Fitting an antibody to a bacterial DUF1830 protein

How does an antibody hold a surface where acidic side chains lie beside aromatic rings, arginines and exposed backbone? Polar groups that give up water need new partners, while nonpolar patches need a close fit. That is the problem posed by this site on a bacterial DUF1830 domain-containing protein.

The target sequence is: MLKFNLETSFVVCINNQEYQASLEVRKIYQIIPDSRAAEHQFIRVIDESGEDYLYPVAYFVPIELPKAVEVIFA

The starting antibody Fv is: VH: EVQLQQSGPVLVKPGASVKISCKASGYTFTRFDMHWVRQSNGKSLEWIGRIYSVIDEESYKHNFKDKASLTVDKSSSTAYMELHSLTSEDSAVYYCAREKIYYWGQGTTLTVSS VL: QAVVTQESALTTSPGETVTLTCRSSTGTAATLLNVNWVQEKPDHLFTGLIAGRTYRFPGVPARFSGSLIGDKAALTITGAQTEDEAIYFCALFYNGVHVFGGGTKLTVL

A model of the two together, with the target as the first chain:
């Protein structure tokens, strides 16, 4: 299981089964902390639409980005 | 196979409220939000809102915030839209649709007639 | 507020290639990559076709494809068939915007 914490801001998609319209495997996404979703094994992800949606936490790996990369997510 | 089965057509008078159902099957209900859309007079479509069953979270287009109330019953995998204070301008076909608008219900015709 | 504009009607013939277009008033490349295409057939039968530029939903024939042409999103039907006669809506679900175009009636004669 991926090790998420409240400080996690970015994830890599490693699985998009049933979500191929919304997620690309190997792509980096920004997340919004959501403890209610986390209790149900979901995370809130800003997907390809630029809007936030809930996805299974198991479909992602948390990552840390260099500052220069982080600034292009806003 | 994914199916969205909506309740039947409704005829009501102005000022009434109505509740339209959308029963989902063929997938895990809590993994996707449910969207609601209407089509008036066979013209362009209007997005009304969406709801997540997993955390009971709703989002509405601004002009529908006081018109529609979205709910779910997880035990029956059914989404509901209640429409309030109906006028003849609300006469339309109302659809539920699963995320990314791929799967649509068959539509529920609402007629508001004085 | 965003406005999505489509041709009101187009006519084609079986075997021909036809392209339907969709323009957004906010017009950016990122916006156009997030246009979705939906088909309405008689008796209110709606089906999603293409998500964004390139994802074709399962069961949608390969003759349907999405692309960008200049400042427009495009739905191309390569080798149109008589059953493709329908109304086609583009939909923009991007950054809190949730709008549909007015629909293009495609006639196949």
């Amino acid at each position: 299981m991926l090790k998420f914490n409240l400080e996690t801001s970015f994830v890599v998609c490693i699985n998009n089964q049933e979500y191929q319209a919304s997620l690309e495997v190997r792509k980096i996404y920004q997340i919004i902390p959501d403890s209610r979703a986390a209790e149900h094994q979901f995370i809130r992800v800003i997907d390809e639409s630029g809007e936030d949606y809930l996805y299974p936490v198991a479909y992602f790996v948390p990552i840390e980005l260099p500052k220069a990369v982080e600034v292009i997510f806003a | 196979e994914v199916q969205l089965q909506q309740s039947g057509p409704v005829l009501v008078k102005p000022g009434a409220s109505v509740k339209i159902s959308c029963k989902a099957s063929g997938y895990t209900f809590t993994r996707f939000d449910m969207h609601w859309v209407r089509q008036s007079n066979g013209k362009s479509l209007e997005w009304i809102g969406r709801i997540y069953s997993v955390i009971d979270e709703e989002s509405y287009k601004h002009n529908f915030k006081d018109k529609a109330s979205l709910t779910v019953d997880k035990s029956s995998s059914t989404a509901y839209m209640e429409l309030h204070s109906l006028t003849s301008e609300d006469s339309a076909v109302y659809y539920c649709a699963r995320e990314k608008i791929y799967y649509w219900g068959q539509g529920t015709t609402l007629t508001v007639s004085s | 507020q965003a406005v999505v504009t489509q041709e009101s009607a187009l006519t084609t013939s079986p075997g021909e290639t036809v392209t339907l277009t969709c323009r957004s008033s906010t017009g950016t490349a990122a916006t156009l990559l997030n246009v979705n295409w939906v088909q309405e057939k008689p008796d209110h039968l709606f089906t999603g076709l293409i998500a964004g530029r390139t994802y074709r939903f399962p069961g949608v024939p390969a003759r349907f494809s999405g692309s960008l042409i200049g400042d427009k999103a495009a739905l191309t039907i390569t080798g149109a068939q008589t059953e493709d006669e329908a109304i086609y809506f583009c939909a923009l679900f991007y950054n809190g915007v949730h709008v549909f175009g007015g629909g293009t009636k495609l006639t196949v004669l």

All structures and binding outcomes here come from computational prediction, and none is measured. Numbering runs sequentially along each chain. Antibody residues are marked heavy or light, and all others belong to the target. Each variant is made from the best design so far and compared with it, beginning with the starting design.

What does heavy R31T + heavy V54I + light H98N do? It gives a poorer predicted binder. In CDR-H1, heavy R31 forms a salt bridge with target E18 and a hydrogen bond to Y59. Threonine loses both, though it keeps the backbone hydrogen bond to Y19 and touches F42. Light N98, in CDR-L3, gives up histidine's hydrogen bond to E51, while heavy I54 meets H40 and F42 just as valine does. The lost polar interactions are the likelier cause.

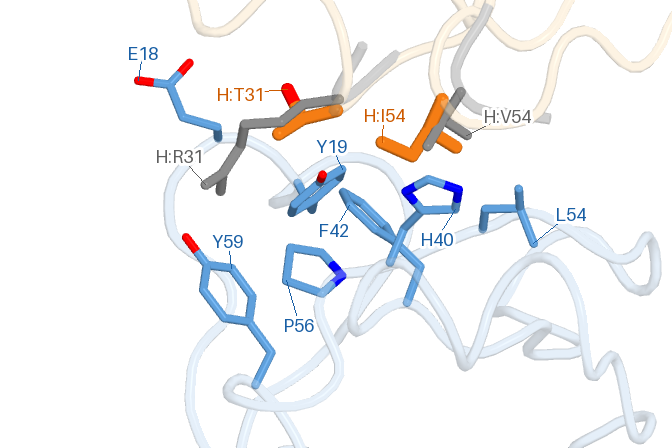
Heavy R31T + heavy V54I near target E18, Y19, H40, F42 and Y59, with old side chains gray, new ones orange and target residues blue. Throughout, dashed lines are the polar contacts of just the one model drawn; only those that persist from model to model count as bonds in the text.

How does heavy D33H + heavy I55R + light Y94L fare? This is a much poorer predicted binder. Originally, heavy D33 rests against target Y53, light Y94 against S49, and heavy I55, in CDR-H2, against R36 and L54. The variant cannot be placed reliably, so its contacts are unknown. Repulsion between the new arginine and target R36 is one possibility.

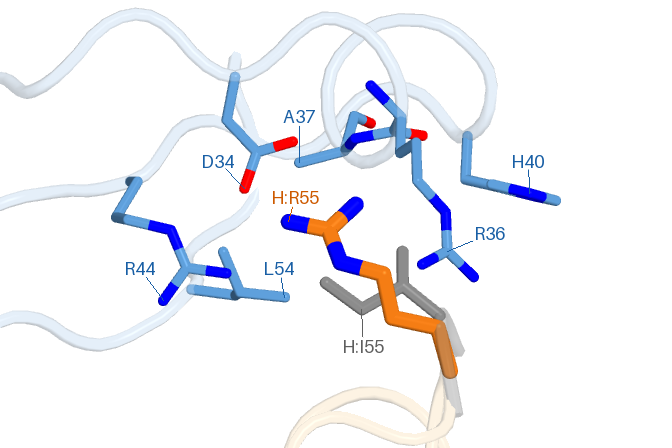
Heavy I55R, laid onto the earlier design's pose, near target D34, R36, R44 and L54.

What about heavy F32V + heavy I55R + light Y55H? Again the result is a far poorer predicted binder, with no dependable placement. The replacements alter rings that lie against target E18 and Y19 (heavy F32) and Q20 and A21 (light Y55). Sharing heavy I55R with the previous variant casts suspicion on that arginine, but neither variant isolates it.

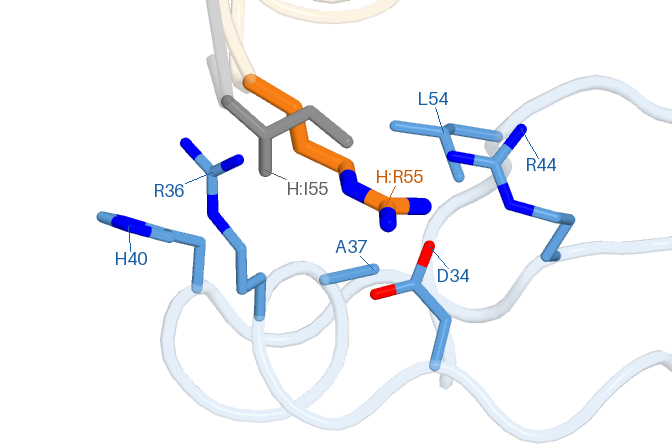
Heavy I55R, superimposed on the earlier design's pose, beside target R36, A37, H40 and L54.

What follows from heavy R31D + light F93W? The antibody becomes a poorer predicted binder. Aspartate retains the backbone bond to target Y19 but loses the links to E18 and Y59, putting a negative charge where a positive one paired with an acid. Light W93 adds packing against E51 and Y53 and a hydrogen bond to Y53, while light Y94 and light N95 let go of S49. The losses apparently outweigh the larger ring's gains.

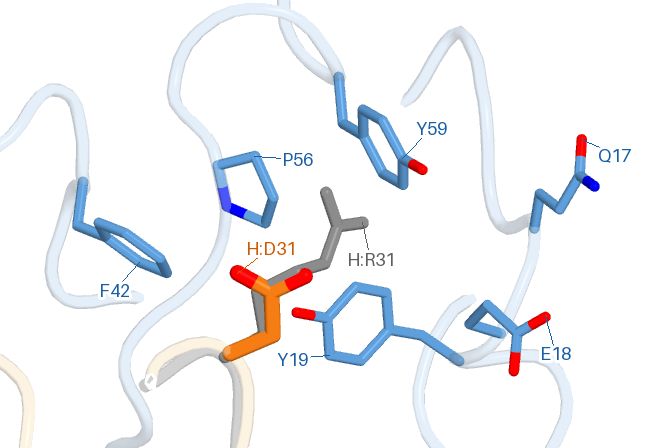
Heavy R31D with target E18, Y19 and Y59.

Where does heavy V54T + light Y94F + light N95F lead? It leads to a much poorer predicted binder. Heavy T54 still sits against target H40 and F42, but neither new phenylalanine holds a lasting contact. The packing and backbone hydrogen bond at S49 disappear, as does the bond from light G96 to E51. CDR-L3 may have shifted, and threonine's hydroxyl may also suit the aromatic patch less well than valine's methyl.

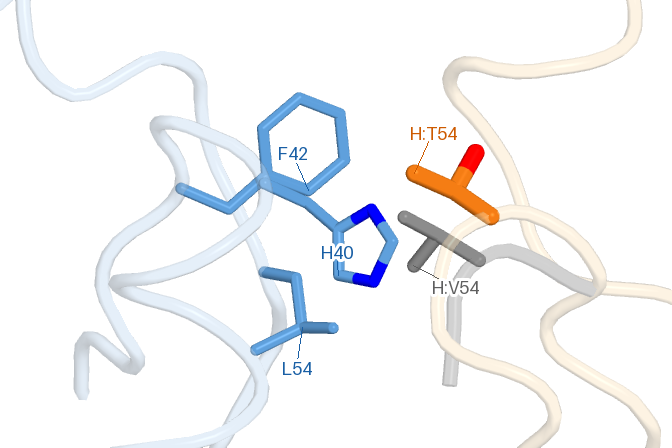
Heavy V54T with target H40, F42 and L54.

How does heavy R50K + heavy I55L + light H98G compare? It comes out as a poorer predicted binder. Leucine keeps isoleucine's contacts and also reaches target A37 and H40. However, heavy K50 only grazes Y53 and lacks arginine's hydrogen bond to the D52 backbone, and light G98 has no side chain to offer E51. Extra nonpolar contact seems not to repay the loss of polar partners along this strand.

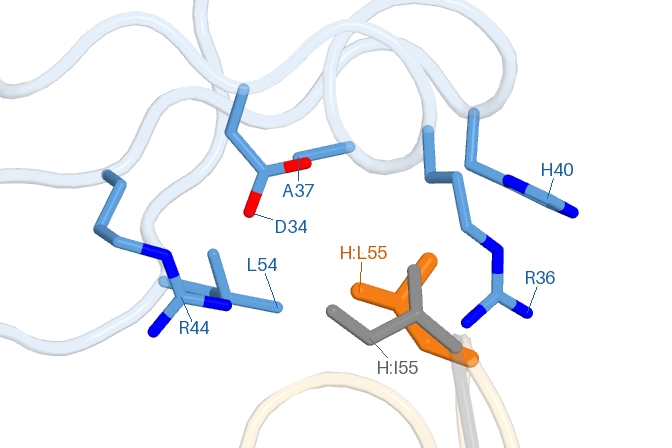
Heavy I55L among target R36, A37, H40 and L54.

What happens with heavy I55E + heavy K100Y? A far poorer predicted binder results. The pair replaces the nonpolar side chain against target R36 and L54 with a charged one, and the CDR-H3 lysine against A21 with a bulky ring. Glutamate might look like a partner for R36, but the modelled complex is too uncertain to show any new contacts or explain the drop.

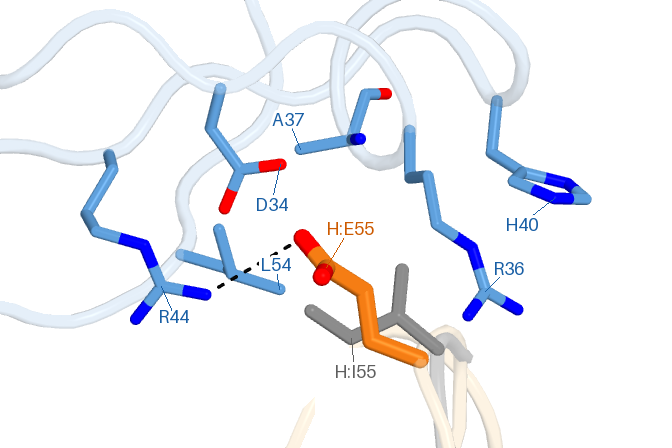
Heavy I55E near target D34, R36, R44 and L54.

What is the effect of heavy R31Y + heavy Y52W? Predicted binding is about unchanged, so the starting design stays. Heavy Y31 exchanges the links to target E18 and Y59 for packing against Y19, F42 and P56. Heavy W52 still covers Y53 and L54 but drops the hydrogen bond to the L54 backbone. Added aromatic contact may roughly balance the polar losses.

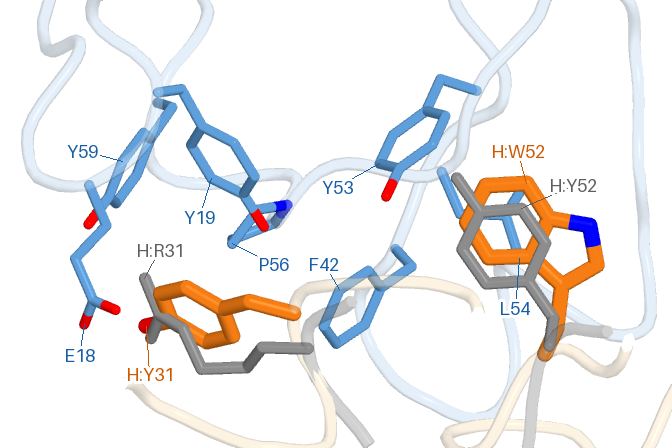
Heavy R31Y + heavy Y52W with target Y19, F42, Y53, L54 and P56.

How does heavy D33A + heavy I101E + light N34S fare? It is a better predicted binder, and all three replacements are carried forward. In CDR-L1, light S34 settles against target S49, which asparagine only brushes. Neither heavy A33 nor heavy E101 has a persistent contact here, but heavy R50 gains salt bridges to E51 and D52. Removing the aspartate may free that arginine to pair with the target's acids, though no replacement can be credited alone. The gain comes even as light Y94 and light N95 lose their hold on S49.

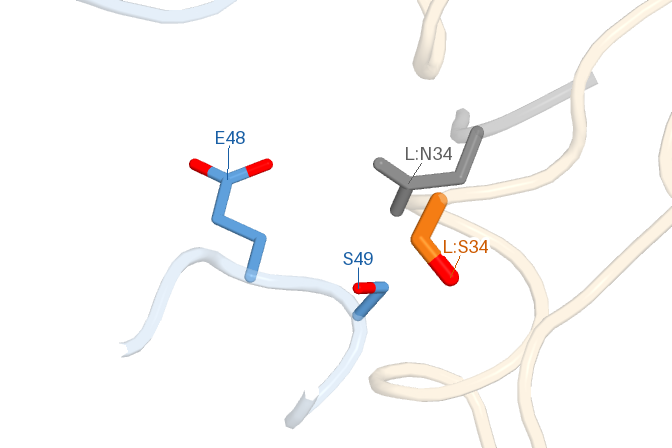
Light N34S beside target E48 and S49.

What does heavy Y52F + light H98W do? This pair makes a better predicted binder and joins the best design so far. Phenylalanine keeps the packing against target Y53 and L54 without tyrosine's hydrogen bond, suggesting that the hydroxyl is dispensable. Tryptophan, like histidine, has a ring NH to donate, and it keeps a hydrogen bond to E51 while extending to S49. Heavy A33 also gains packing and a backbone hydrogen bond with Y53. A closer fit along the strand plausibly accounts for the result.

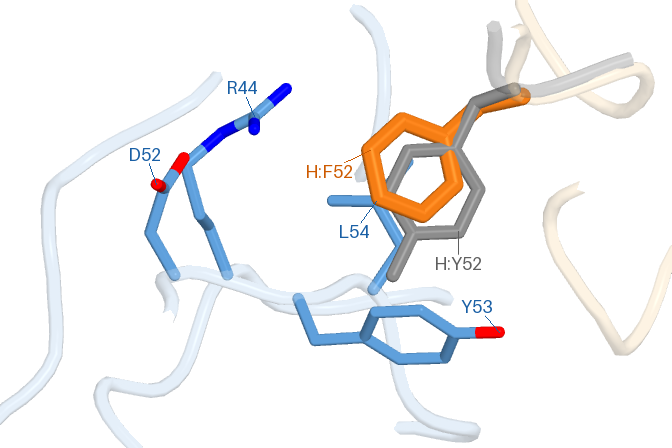
Heavy Y52F with target R44, D52, Y53 and L54.

What comes of heavy E57S + light Y55F + light W98Q? The variant is a poorer predicted binder. Serine loses glutamate's salt bridge to target R44. Glutamine keeps none of tryptophan's contacts with S49 and E51, and the salt bridge from heavy R50 to E51 goes too. Light F55 preserves the packing against Q20 and A21, so the other two replacements are the stronger suspects.

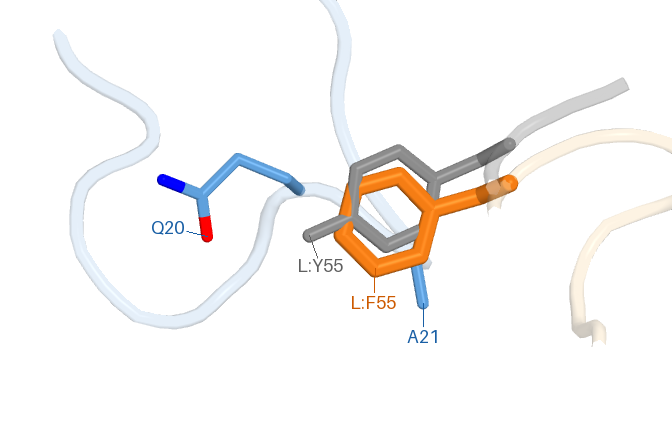
Light Y55F against target Q20 and A21.

How does heavy E99L + light L33Y + light F93W compare? It proves a better predicted binder and becomes the best design so far. Heavy E99, in CDR-H3, touches target Y53 but sits close to the like charge of E51. Leucine makes no lasting contact, yet presumably relieves that repulsion. Light Y33 lies across E48, S49 and G50, where leucine had no regular partner, and neighboring light S34 gains a backbone hydrogen bond with E48. Light W93 keeps phenylalanine's contacts with G50 and E51. Charge relief and fuller loop coverage may both contribute.

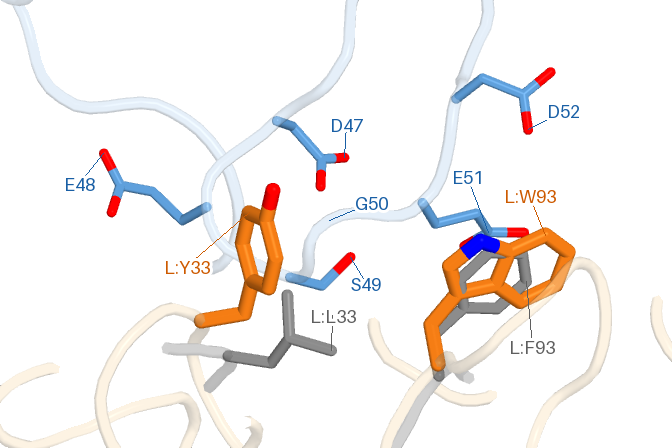
Light F93W + light L33Y along target D47 through D52.

What happens with heavy F32L + heavy R50H + light S34T? The antibody becomes a much poorer predicted binder. Histidine, shorter than arginine and usually neutral, hydrogen-bonds to target E51 but loses the salt bridges to E51 and D52 and the bond to the D52 backbone. Heavy L32 keeps Y19 but leaves E18, and light T34 loses the packing against E48 and the bond to S49. The missing positive charge is a likely contributor.

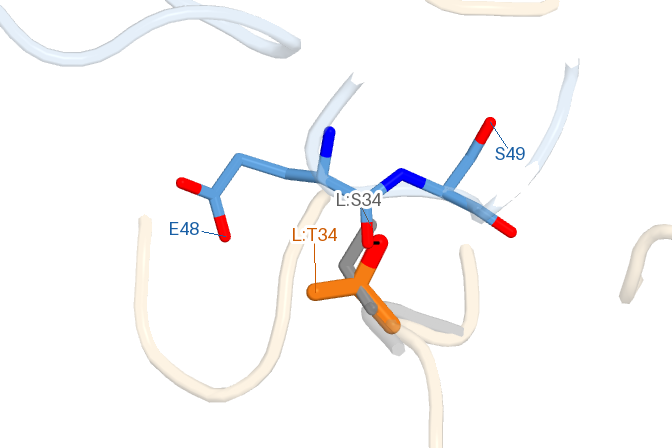
Light S34T beside target E48 and S49.

Where does heavy R31I + light W93V + light W98Y lead? The outcome is a poorer predicted binder. Isoleucine touches target F42 but cannot reproduce arginine's links to E18 and Y59. Light V93 still meets G50 and E51 and adds S49, while light Y98 keeps a bond to E51 but leaves S49. The lost arginine interactions may matter, as may the smaller side chains in CDR-L3.

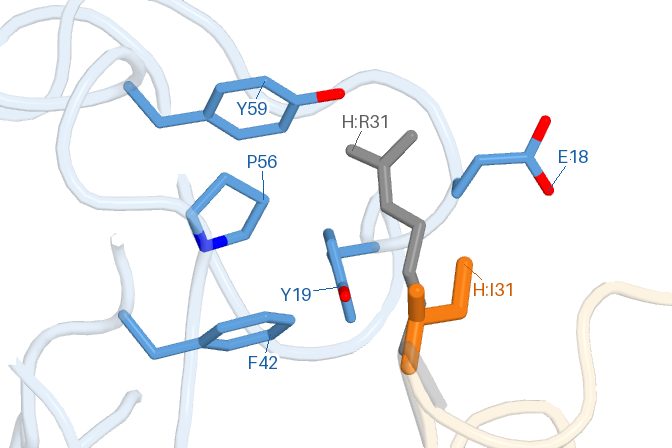
Heavy R31I with target E18, Y19, F42 and Y59.

What about heavy R31Y + heavy F32L + light W98F? This too is a poorer predicted binder. Heavy Y31 trades target E18 and Y59 for F42 and P56, and heavy L32 trades E18 for Y53. Light F98 has no side-chain hydrogen bond donor and hardly reaches E51. Since heavy R31Y appears earlier in a variant with no net cost, the other replacements look more suspect, although the surrounding design has changed.

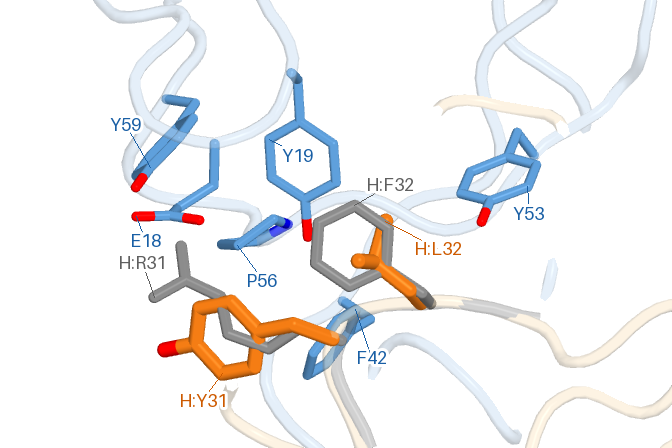
Heavy R31Y + heavy F32L with target E18, Y19, F42, Y53 and P56.

What follows from heavy R31F + heavy A33L + light S34V? Together they give a poorer predicted binder. Phenylalanine lies against target F42 and P56 at the expense of the bonds to E18 and Y59. Heavy L33 keeps alanine's contacts with Y53. Light V34 retains the backbone pairing with E48 but, lacking a hydroxyl, loses serine's further bonds to the E48 and S49 backbone. These polar losses offer the simplest explanation.

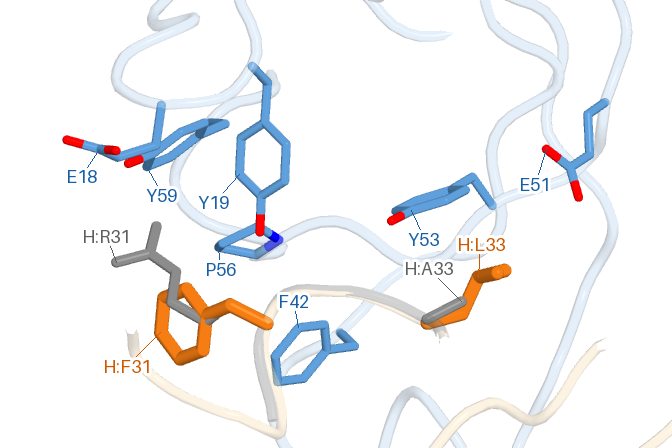
Heavy R31F + heavy A33L with target E18, F42, Y53, P56 and Y59.

The best design overall carries heavy D33A + heavy Y52F + heavy E99L + heavy I101E + light L33Y + light N34S + light F93W + light H98W. It is a far better predicted binder than the starting design, and its interface is modelled with confidence.

Its sequence is: VH: EVQLQQSGPVLVKPGASVKISCKASGYTFTRFAMHWVRQSNGKSLEWIGRIFSVIDEESYKHNFKDKASLTVDKSSSTAYMELHSLTSEDSAVYYCARLKEYYWGQGTTLTVSS VL: QAVVTQESALTTSPGETVTLTCRSSTGTAATLYSVNWVQEKPDHLFTGLIAGRTYRFPGVPARFSGSLIGDKAALTITGAQTEDEAIYFCALWYNGVWVFGGGTKLTVL

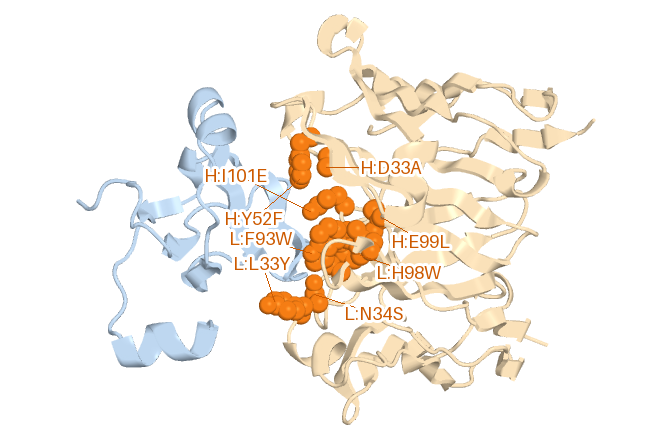
The whole final complex, with the target pale blue, the antibody pale orange and side chains that differ from the start as orange spheres.

What, then, does this target want from a binder? The predictions favor positive charge facing its acids: heavy R31 at target E18, heavy R50 at E51 and D52, and heavy K100, which in the final design pairs with D47 and E51. Heavy E57 supplies the opposite charge for R44. Along E48 to E51, they favor a broad ring at light 33, a small hydrogen-bonding serine at light 34, and tryptophan at light 98 to both pack and donate a hydrogen bond, with light W93 alongside.

The favored design also keeps aromatic rings at heavy 32 against target E18 and Y19, at heavy 52 against Y53 and L54, and at light 55 against Q20 and A21. Nonpolar side chains at heavy 54 and heavy 55 cover the patch around H40, F42 and L54.

The predictions argue against acids at heavy 31, heavy 33 and heavy 99, either charge at heavy 55, replacing heavy R50, and losing the hydrogen bond from light 98 to target E51. Because every variant combines replacements, each of these preferences remains an inference.